# Substitutions in an antibody Fv against a DUF3850 domain-containing protein

Let's begin with the surface our antibody covers. The target, a DUF3850 domain-containing protein, offers a stretch of beta strands, part of a helix, and a C-terminal tail that mixes acidic and hydrophobic side chains.

Here is the target: MQHDLKCHPNYFEALNDGSKTFECRYNDRDFKVGDELLLREYDSKQGYTARCIVMTVTYVLSEFIGLKDGYVILGVKHEPIDYF

And here is the starting Fv: VH: QVQLVQSGAEVKKPGSSVKVSCKASGYIFTNSGISWVRQAPGQGLEWIGGIMDYNGKSNYNAKFQGRVTITVDKSTTTAYMELSSLRSEDTAVYFCARLEFRRKTIREVVWGQGTTVTVSS VL: DIQMTQSPSSLSASVGDRVTITCKASQSISNYLAWYQQKPGKAPKFLIYAASNRASGVPDRFSGSGSGTDFTLTISSLQPEDFATYFCQQQYTGSQTFGQGTKLEIK

A model of the two together, with the target as the first chain:
Amino acid sequence: MQHDLKCHPNYFEALNDGSKTFECRYNDRDFKVGDELLLREYDSKQGYTARCIVMTVTYVLSEFIGLKDGYVILGVKHEPIDYF
Amino acid sequence: QVQLVQSGAEVKKPGSSVKVSCKASGYIFTNSGISWVRQAPGQGLEWIGGIMDYNGKSNYNAKFQGRVTITVDKSTTTAYMELSSLRSEDTAVYFCARLEFRRKTIREVVWGQGTTVTVSS
Amino acid sequence: DIQMTQSPSSLSASVGDRVTITCKASQSISNYLAWYQQKPGKAPKFLIYAASNRASGVPDRFSGSGSGTDFTLTISSLQPEDFATYFCQQQYTGSQTFGQGTKLEIK
Repeated sequence: MQHDLKCHPNYFEALNDGSKTFECRYNDRDFKVGDELLLREYDSKQGYTARCIVMTVTYVLSEFIGLKDGYVILGVKHEPIDYF
Repeated sequence: QVQLVQSGAEVKKPGSSVKVSCKASGYIFTNSGISWVRQAPGQGLEWIGGIMDYNGKSNYNAKFQGRVTITVDKSTTTAYMELSSLRSEDTAVYFCARLEFRRKTIREVVWGQGTTVTVSS
Repeated sequence: DIQMTQSPSSLSASVGDRVTITCKASQSISNYLAWYQQKPGKAPKFLIYAASNRASGVPDRFSGSGSGTDFTLTISSLQPEDFATYFCQQQYTGSQTFGQGTKLEIK
């Protein structure tokens, strides 16, 4: 299952460079391990910037003390490739 | 959907250089790269080289090593291929192609329209 | 360097025929093989990735198979728009070697 999501530029950069490996989201999509997140960079003033990244959900943390009801933390993986 | 538009046709003399541009529009996946491929008249496809977007690392076909430079200008979403010391056998259509990766697999390839480079004395 | 050899180099067929084109790699490339269609004066069009997966918008009459060194592209019922040159490409290494092409002509 692929989920289209908006992503603030600061978080987008951190996900892209690998310093951020998680997403905290309201679980309105019923996120599952193995799902893909299509993260579309979205700036509140400029709108969509056209940049996108696909992340794979590797872990779903739910029902944890400290999480607001209905929220999950998604472990996500982005594997940049050194192809050439 | 991404679209690639290449610069116009070029007529060059032997010994000169050509720089072909390849501008991307539409959605840009950050785990992607640009490959450059040429096709001489009536011939098959020949890989020239490529560059990855995220780290700017490039590699070239040994046949062209020392004569080709591939770069990307991220601010304009434009890739460039410059070929120097041109010879008549460099006459070809030059294509850029954007490669979109999912893990180690290329899941999508989008081609530019091609740029005809003619090298004649 | 990985060499890719296509067979046949050219082939004549009629609308409605089933056509098979083969591609052989000089060493194992696992499933890292793509197929492209090219019409005269046009850029190649992406058909098949990872040996057997159709690219977006590719009709289901196109199918690919194989792994390792031997690969096939099959067109189950030729349409008039399918007459073109077909290329395989190894994607196992970044040096992306193409086969020499197979020209599919109308009989």

Every structure and outcome here is a computed prediction, with no experiment behind it. Binder residues carry HC or LC, for heavy or light chain, and unprefixed residues are the target's. Numbering runs sequentially along each chain. Each step starts from the baseline, our best design so far.

## Valine in place of HC Phe29

HC Phe29, in CDR-H1, rests on the strand residues Leu38, Cys52 and Val54. In the model, valine renders the binder about as sticky as before, so the baseline stays. Valine reaches only Cys52, which suggests that the other contacts are dispensable.

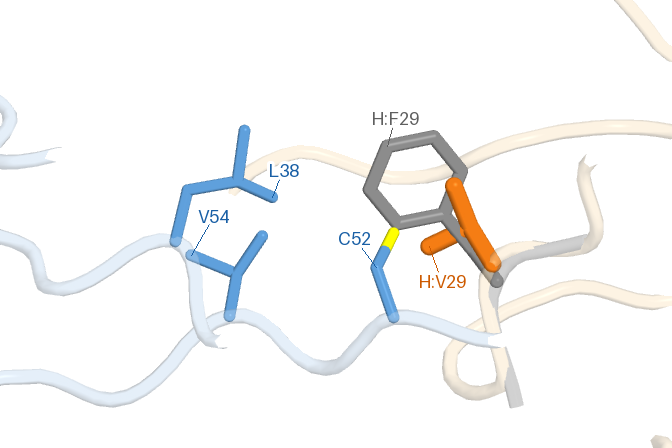
Valine (orange) in place of HC Phe29 (gray), with the target's Leu38, Cys52 and Val54 (blue). These views use one predicted model apiece and draw its polar contacts as dashes; only those that persist from model to model count as bonds in the text.

## Tyrosine in place of HC Phe29, glycine in place of HC Arg103

This step changes the same ring, along with a CDR-H3 arginine near the similarly charged Lys77. The change seems to do little to predicted binding, and we keep neither substitution. Tyrosine lies against Cys52 and Val54, while glycine grazes Glu79 and Ile81. Perhaps the charge repulsion costs little.

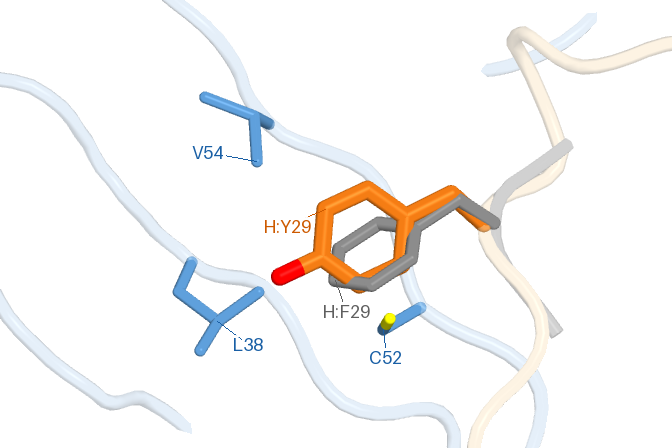
Tyrosine in place of HC Phe29, with Leu38, Cys52 and Val54.

## Tyrosine in place of HC Phe29, aspartate in place of HC Met52

Now the tyrosine accompanies a substitution in CDR-H2, where HC Met52 leans on Ile81 and Phe84. Consider this pair, which improves predicted binding and becomes the baseline.

Tyrosine again touches Cys52 and Val54. Aspartate hydrogen-bonds to the backbone of Tyr83 and Phe84, HC Asn55 bonds to Ile81's backbone, and HC Arg103 gains a salt bridge to Glu36. These bonds may outweigh placing an acid near Asp82, though the aspartate is never tested alone.

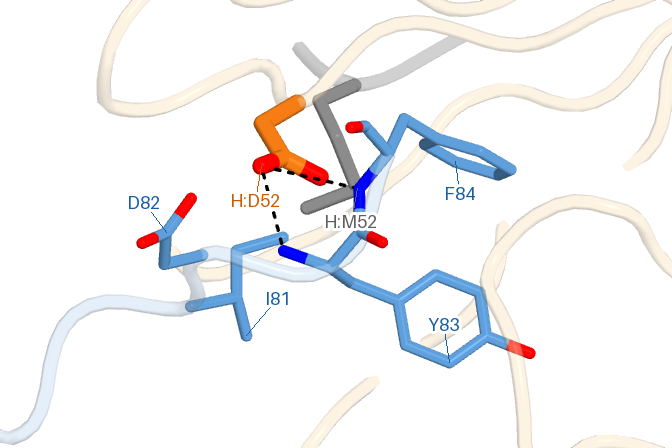
Aspartate in place of HC Met52, with Ile81 through Phe84.

## Glutamine in place of HC Asn31, glutamate in place of HC Phe101

HC Asn31, in CDR-H1, touches His78 and bonds to the backbone of Glu79 and Ile81. HC Phe101, in CDR-H3, covers Ile81 and Tyr83. The binder carrying both substitutions is predicted to underperform the baseline by far, so we drop it. No reliable pose emerges, but another acid beside the acidic tail may be unwelcome.

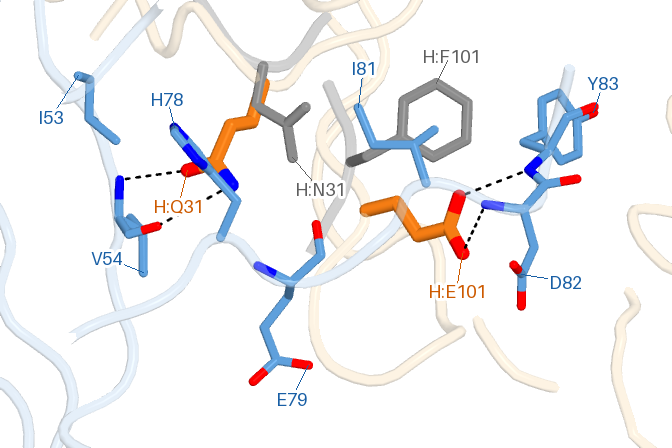
Glutamine in place of HC Asn31 and glutamate in place of HC Phe101, with His78, Glu79, Ile81 and Tyr83.

## Arginine in place of HC Thr105, methionine in place of LC Gln96

HC Thr105, in CDR-H3, makes no lasting contact, while LC Gln96, in CDR-L3, touches and hydrogen-bonds to Tyr83. The model's verdict is improved binding, and both substitutions carry forward.

Methionine nestles against Tyr83 and Phe84, and arginine finds no steady partner. A nonpolar side chain plausibly suits those rings, and positive charge may attract the tail from a distance, but we cannot separate the effects.

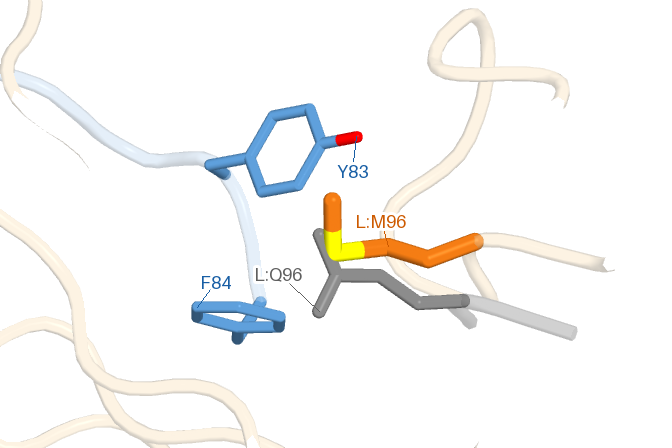
Methionine in place of LC Gln96, with Tyr83 and Phe84.

## Alanine in place of HC Gly26, arginine in place of HC Tyr27

In CDR-H1, HC Gly26 brushes Ala50, and HC Tyr27 lies against Arg40 and hydrogen-bonds to it. Compared with the baseline, this variant shows a loss of predicted affinity and is set aside.

Alanine still only brushes Ala50. Arginine forms a salt bridge with Asp4 but sits beside Arg40. That repulsion, with backbone bonds lost at Glu79 and Ile81, may cost more than the bridge gains.

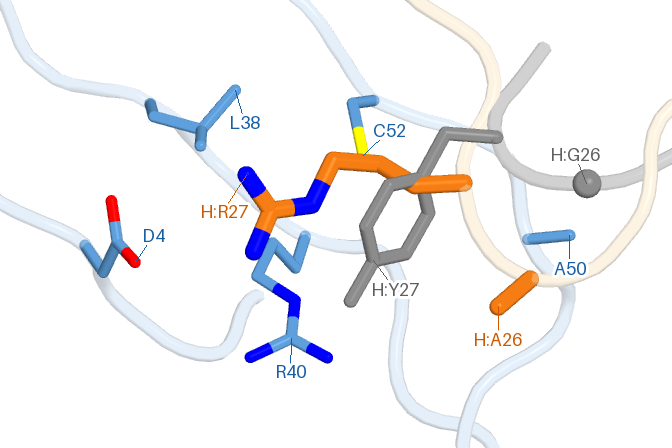
Alanine in place of HC Gly26 and arginine in place of HC Tyr27, with Asp4, Arg40 and Ala50.

## Tyrosine in place of HC Asp52, aspartate in place of HC Ser58

HC Asp52 holds the tail's backbone, and HC Ser58, also in CDR-H2, just reaches Phe84. In the model, this pair renders the binder far less sticky, so the baseline stands. The pose is uncertain, though a bulky ring could disrupt the backbone bonds.

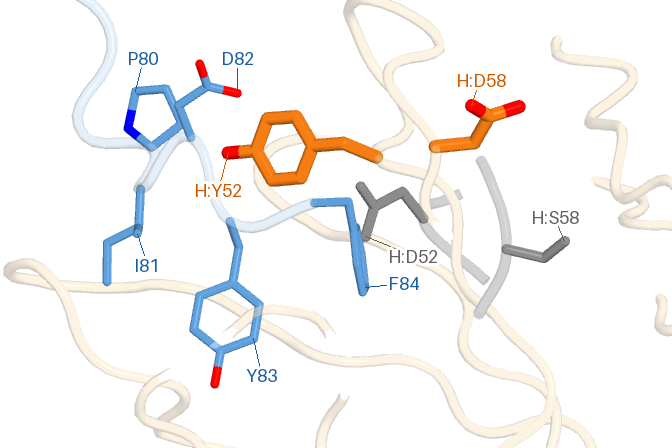
Tyrosine in place of HC Asp52 and aspartate in place of HC Ser58, with Pro80 through Phe84.

## Tryptophan in place of HC Phe101, methionine in place of HC Arg102

HC Phe101 sits on Ile81 and Tyr83, and its neighbor forms a salt bridge with Glu36. This change seems to hurt predicted binding badly, and we discard it.

Tryptophan keeps the old ring's partners, but methionine loses the bridge and only skims Val54. CDR-H2 also loses contacts with Ile81 and Asn16. The missing charge or the larger ring could be responsible.

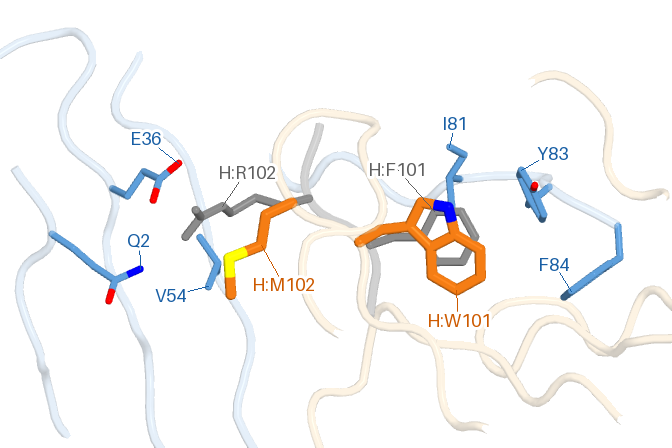
Tryptophan in place of HC Phe101 and methionine in place of HC Arg102, with Glu36, Val54, Ile81 and Tyr83.

## Valine in place of LC Gly94

This CDR-L3 glycine lightly touches Tyr83 and Phe84. Consider valine here, which sharply worsens predicted binding, so glycine stays. We have no trustworthy pose, but the loop probably needs glycine's small size or backbone freedom.

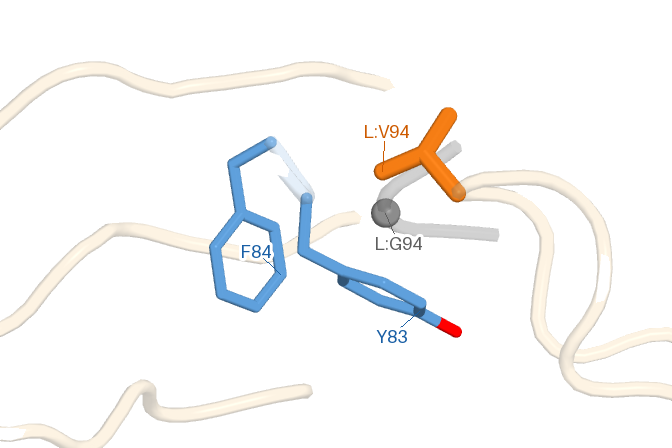
Valine in place of LC Gly94, with Tyr83 and Phe84.

## Phenylalanine in place of HC Gly33, tryptophan in place of HC Lys57

HC Gly33, in CDR-H1, grazes Ile81 and Phe84, while HC Lys57, in CDR-H2, pairs its charge with Asp82. The binder carrying both rings falls far short of the baseline in modelled binding, and we leave it behind. Its placement is unreliable, so crowding and a lost salt bridge are only guesses.

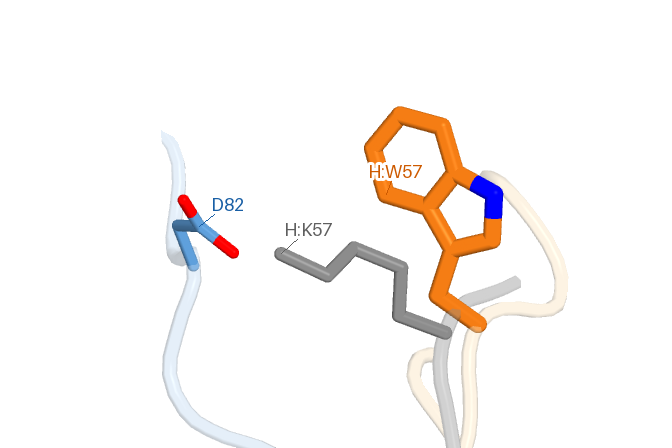
Tryptophan in place of HC Lys57, with Asp82, the variant laid onto the earlier design's pose.

## Methionine in place of HC Ile28, phenylalanine in place of HC Leu99

HC Ile28, in CDR-H1, pairs backbone to backbone with Ala50 and Cys52. HC Leu99, in CDR-H3, presses on Phe84. The model reports severely impaired binding, and we keep neither substitution. Without a dependable pose, contacts cannot tell us why.

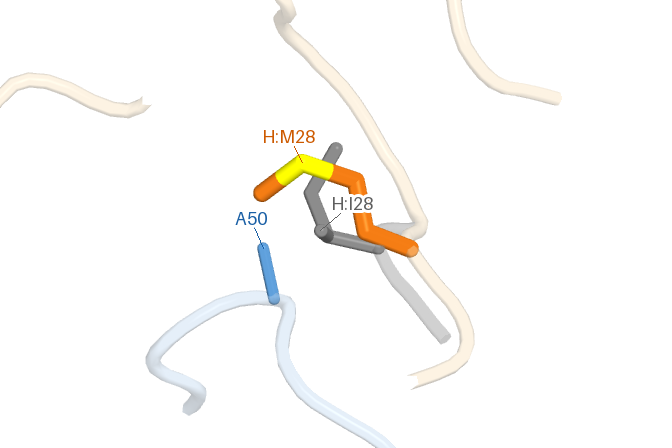
Methionine in place of HC Ile28, with Ala50.

## Alanine in place of HC Asp52, isoleucine in place of LC Thr93

HC Asp52 bonds to the backbone of Tyr83 and Phe84, and LC Thr93, in CDR-L3, bonds to Tyr83 through its own backbone. Against the baseline, which we retain, the variant shows a large loss of predicted affinity. No convincing pose appears. Alanine cannot make aspartate's hydrogen bonds, which may be part of the reason.

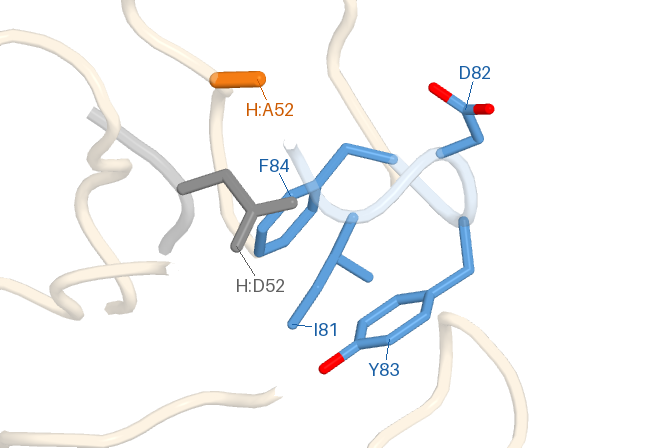
Alanine in place of HC Asp52, with Ile81 through Phe84.

## Proline in place of HC Ile28, glutamine in place of HC Asn55

HC Ile28 pairs with Ala50 and Cys52, while HC Asn55, in CDR-H2, bonds to Ile81's backbone. In the model, these substitutions leave the binder much less sticky, and both are dropped. The pose is unresolved, but proline lacks a backbone amide hydrogen and could break the pairing.

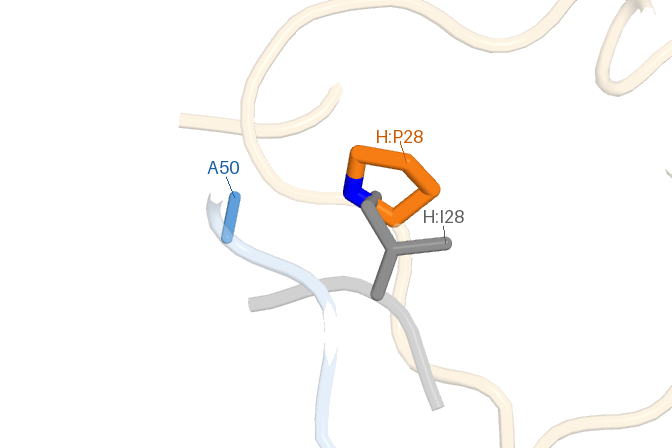
Proline in place of HC Ile28, with Ala50.

## Asparagine in place of HC Phe101

We return to the ring on Ile81 and Tyr83. The binder carrying asparagine here is predicted to outperform the baseline by far, and replaces it.

Asparagine touches Asp82 and Tyr83, and its backbone hydrogen-bonds to that of Asp82. HC Asn31 trades its bonds to the tail's backbone for contact with Ile53. A small, neutral residue may let the tail settle against CDR-H3 where bulky tryptophan or charged glutamate would not, although both of those come with a second substitution.

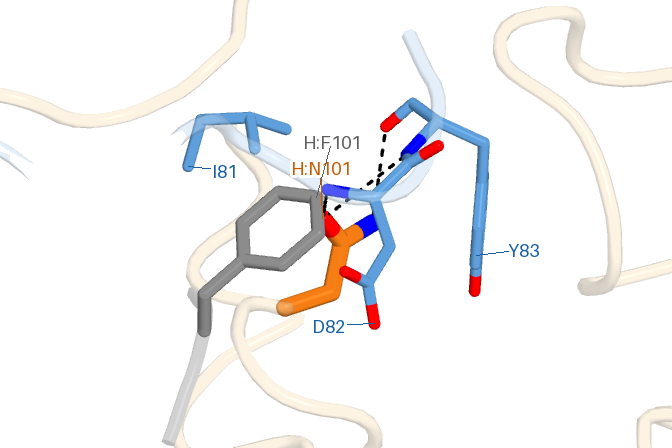
Asparagine in place of HC Phe101, with Ile81, Asp82 and Tyr83, the old binder laid onto the new pose.

## Tyrosine in place of HC Ile28, isoleucine in place of LC Met96

HC Ile28 still pairs with Ala50 and Cys52, and LC Met96 rests on Tyr83. The model's answer is impaired binding, so the baseline holds.

Tyrosine keeps the pairing and adds contact with Arg51. Isoleucine loses Tyr83 and scarcely reaches Phe84, while LC Gly94 loses a backbone bond to Phe84. A looser hold on the tail is a plausible cause.

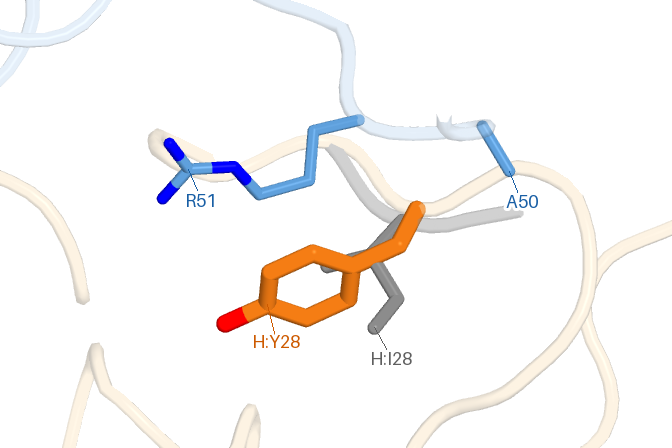
Tyrosine in place of HC Ile28, with Ala50 and Arg51.

## What this target wants

Our best design carries HC Tyr29, HC Asp52, HC Asn101, HC Arg105 and LC Met96, and is predicted to bind far better than the start.

Here is its sequence: VH: QVQLVQSGAEVKKPGSSVKVSCKASGYIYTNSGISWVRQAPGQGLEWIGGIDDYNGKSNYNAKFQGRVTITVDKSTTTAYMELSSLRSEDTAVYFCARLENRRKRIREVVWGQGTTVTVSS VL: DIQMTQSPSSLSASVGDRVTITCKASQSISNYLAWYQQKPGKAPKFLIYAASNRASGVPDRFSGSGSGTDFTLTISSLQPEDFATYFCQQQYTGSMTFGQGTKLEIK

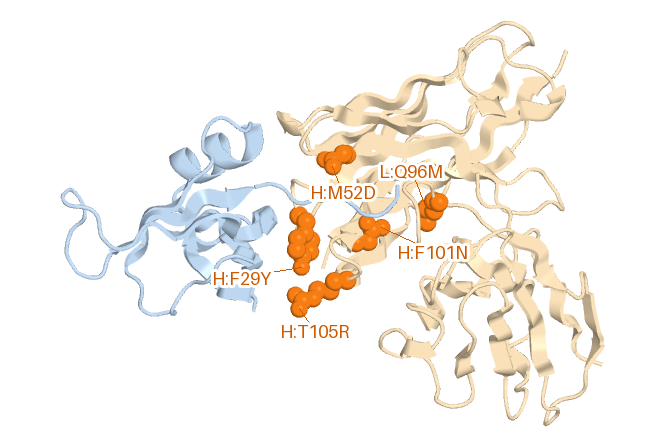
The final complex, with the target pale blue, the binder pale orange and the substituted side chains as orange spheres.

Along the strands, the predictions favor backbone pairing, with HC Ile28 bonding to Ala50 and Cys52, and HC Thr30 to Cys52. Between them, HC position 29 tolerates valine or an aromatic ring.

Along the tail, they favor compact polar side chains. The clearest case is HC Asn101, against Asp82. Paired substitutions also support HC Asp52, which in the final model bonds to His78 and touches Phe84. The terminal rings, Tyr83 and Phe84, seem to prefer nonpolar company from HC Trp47, HC Leu99 and LC Met96, with LC Gly94 leaving room. Positive charge in CDR-H3 appears to suit Glu36, which ends up paired with HC Arg103 and HC Arg105.

The predictions disfavor valine at LC position 94. Less certainly, because those substitutions come in pairs, they disfavor proline in the paired backbone, positive charge beside Arg40, an acid at HC position 101, and new bulky rings around the tail.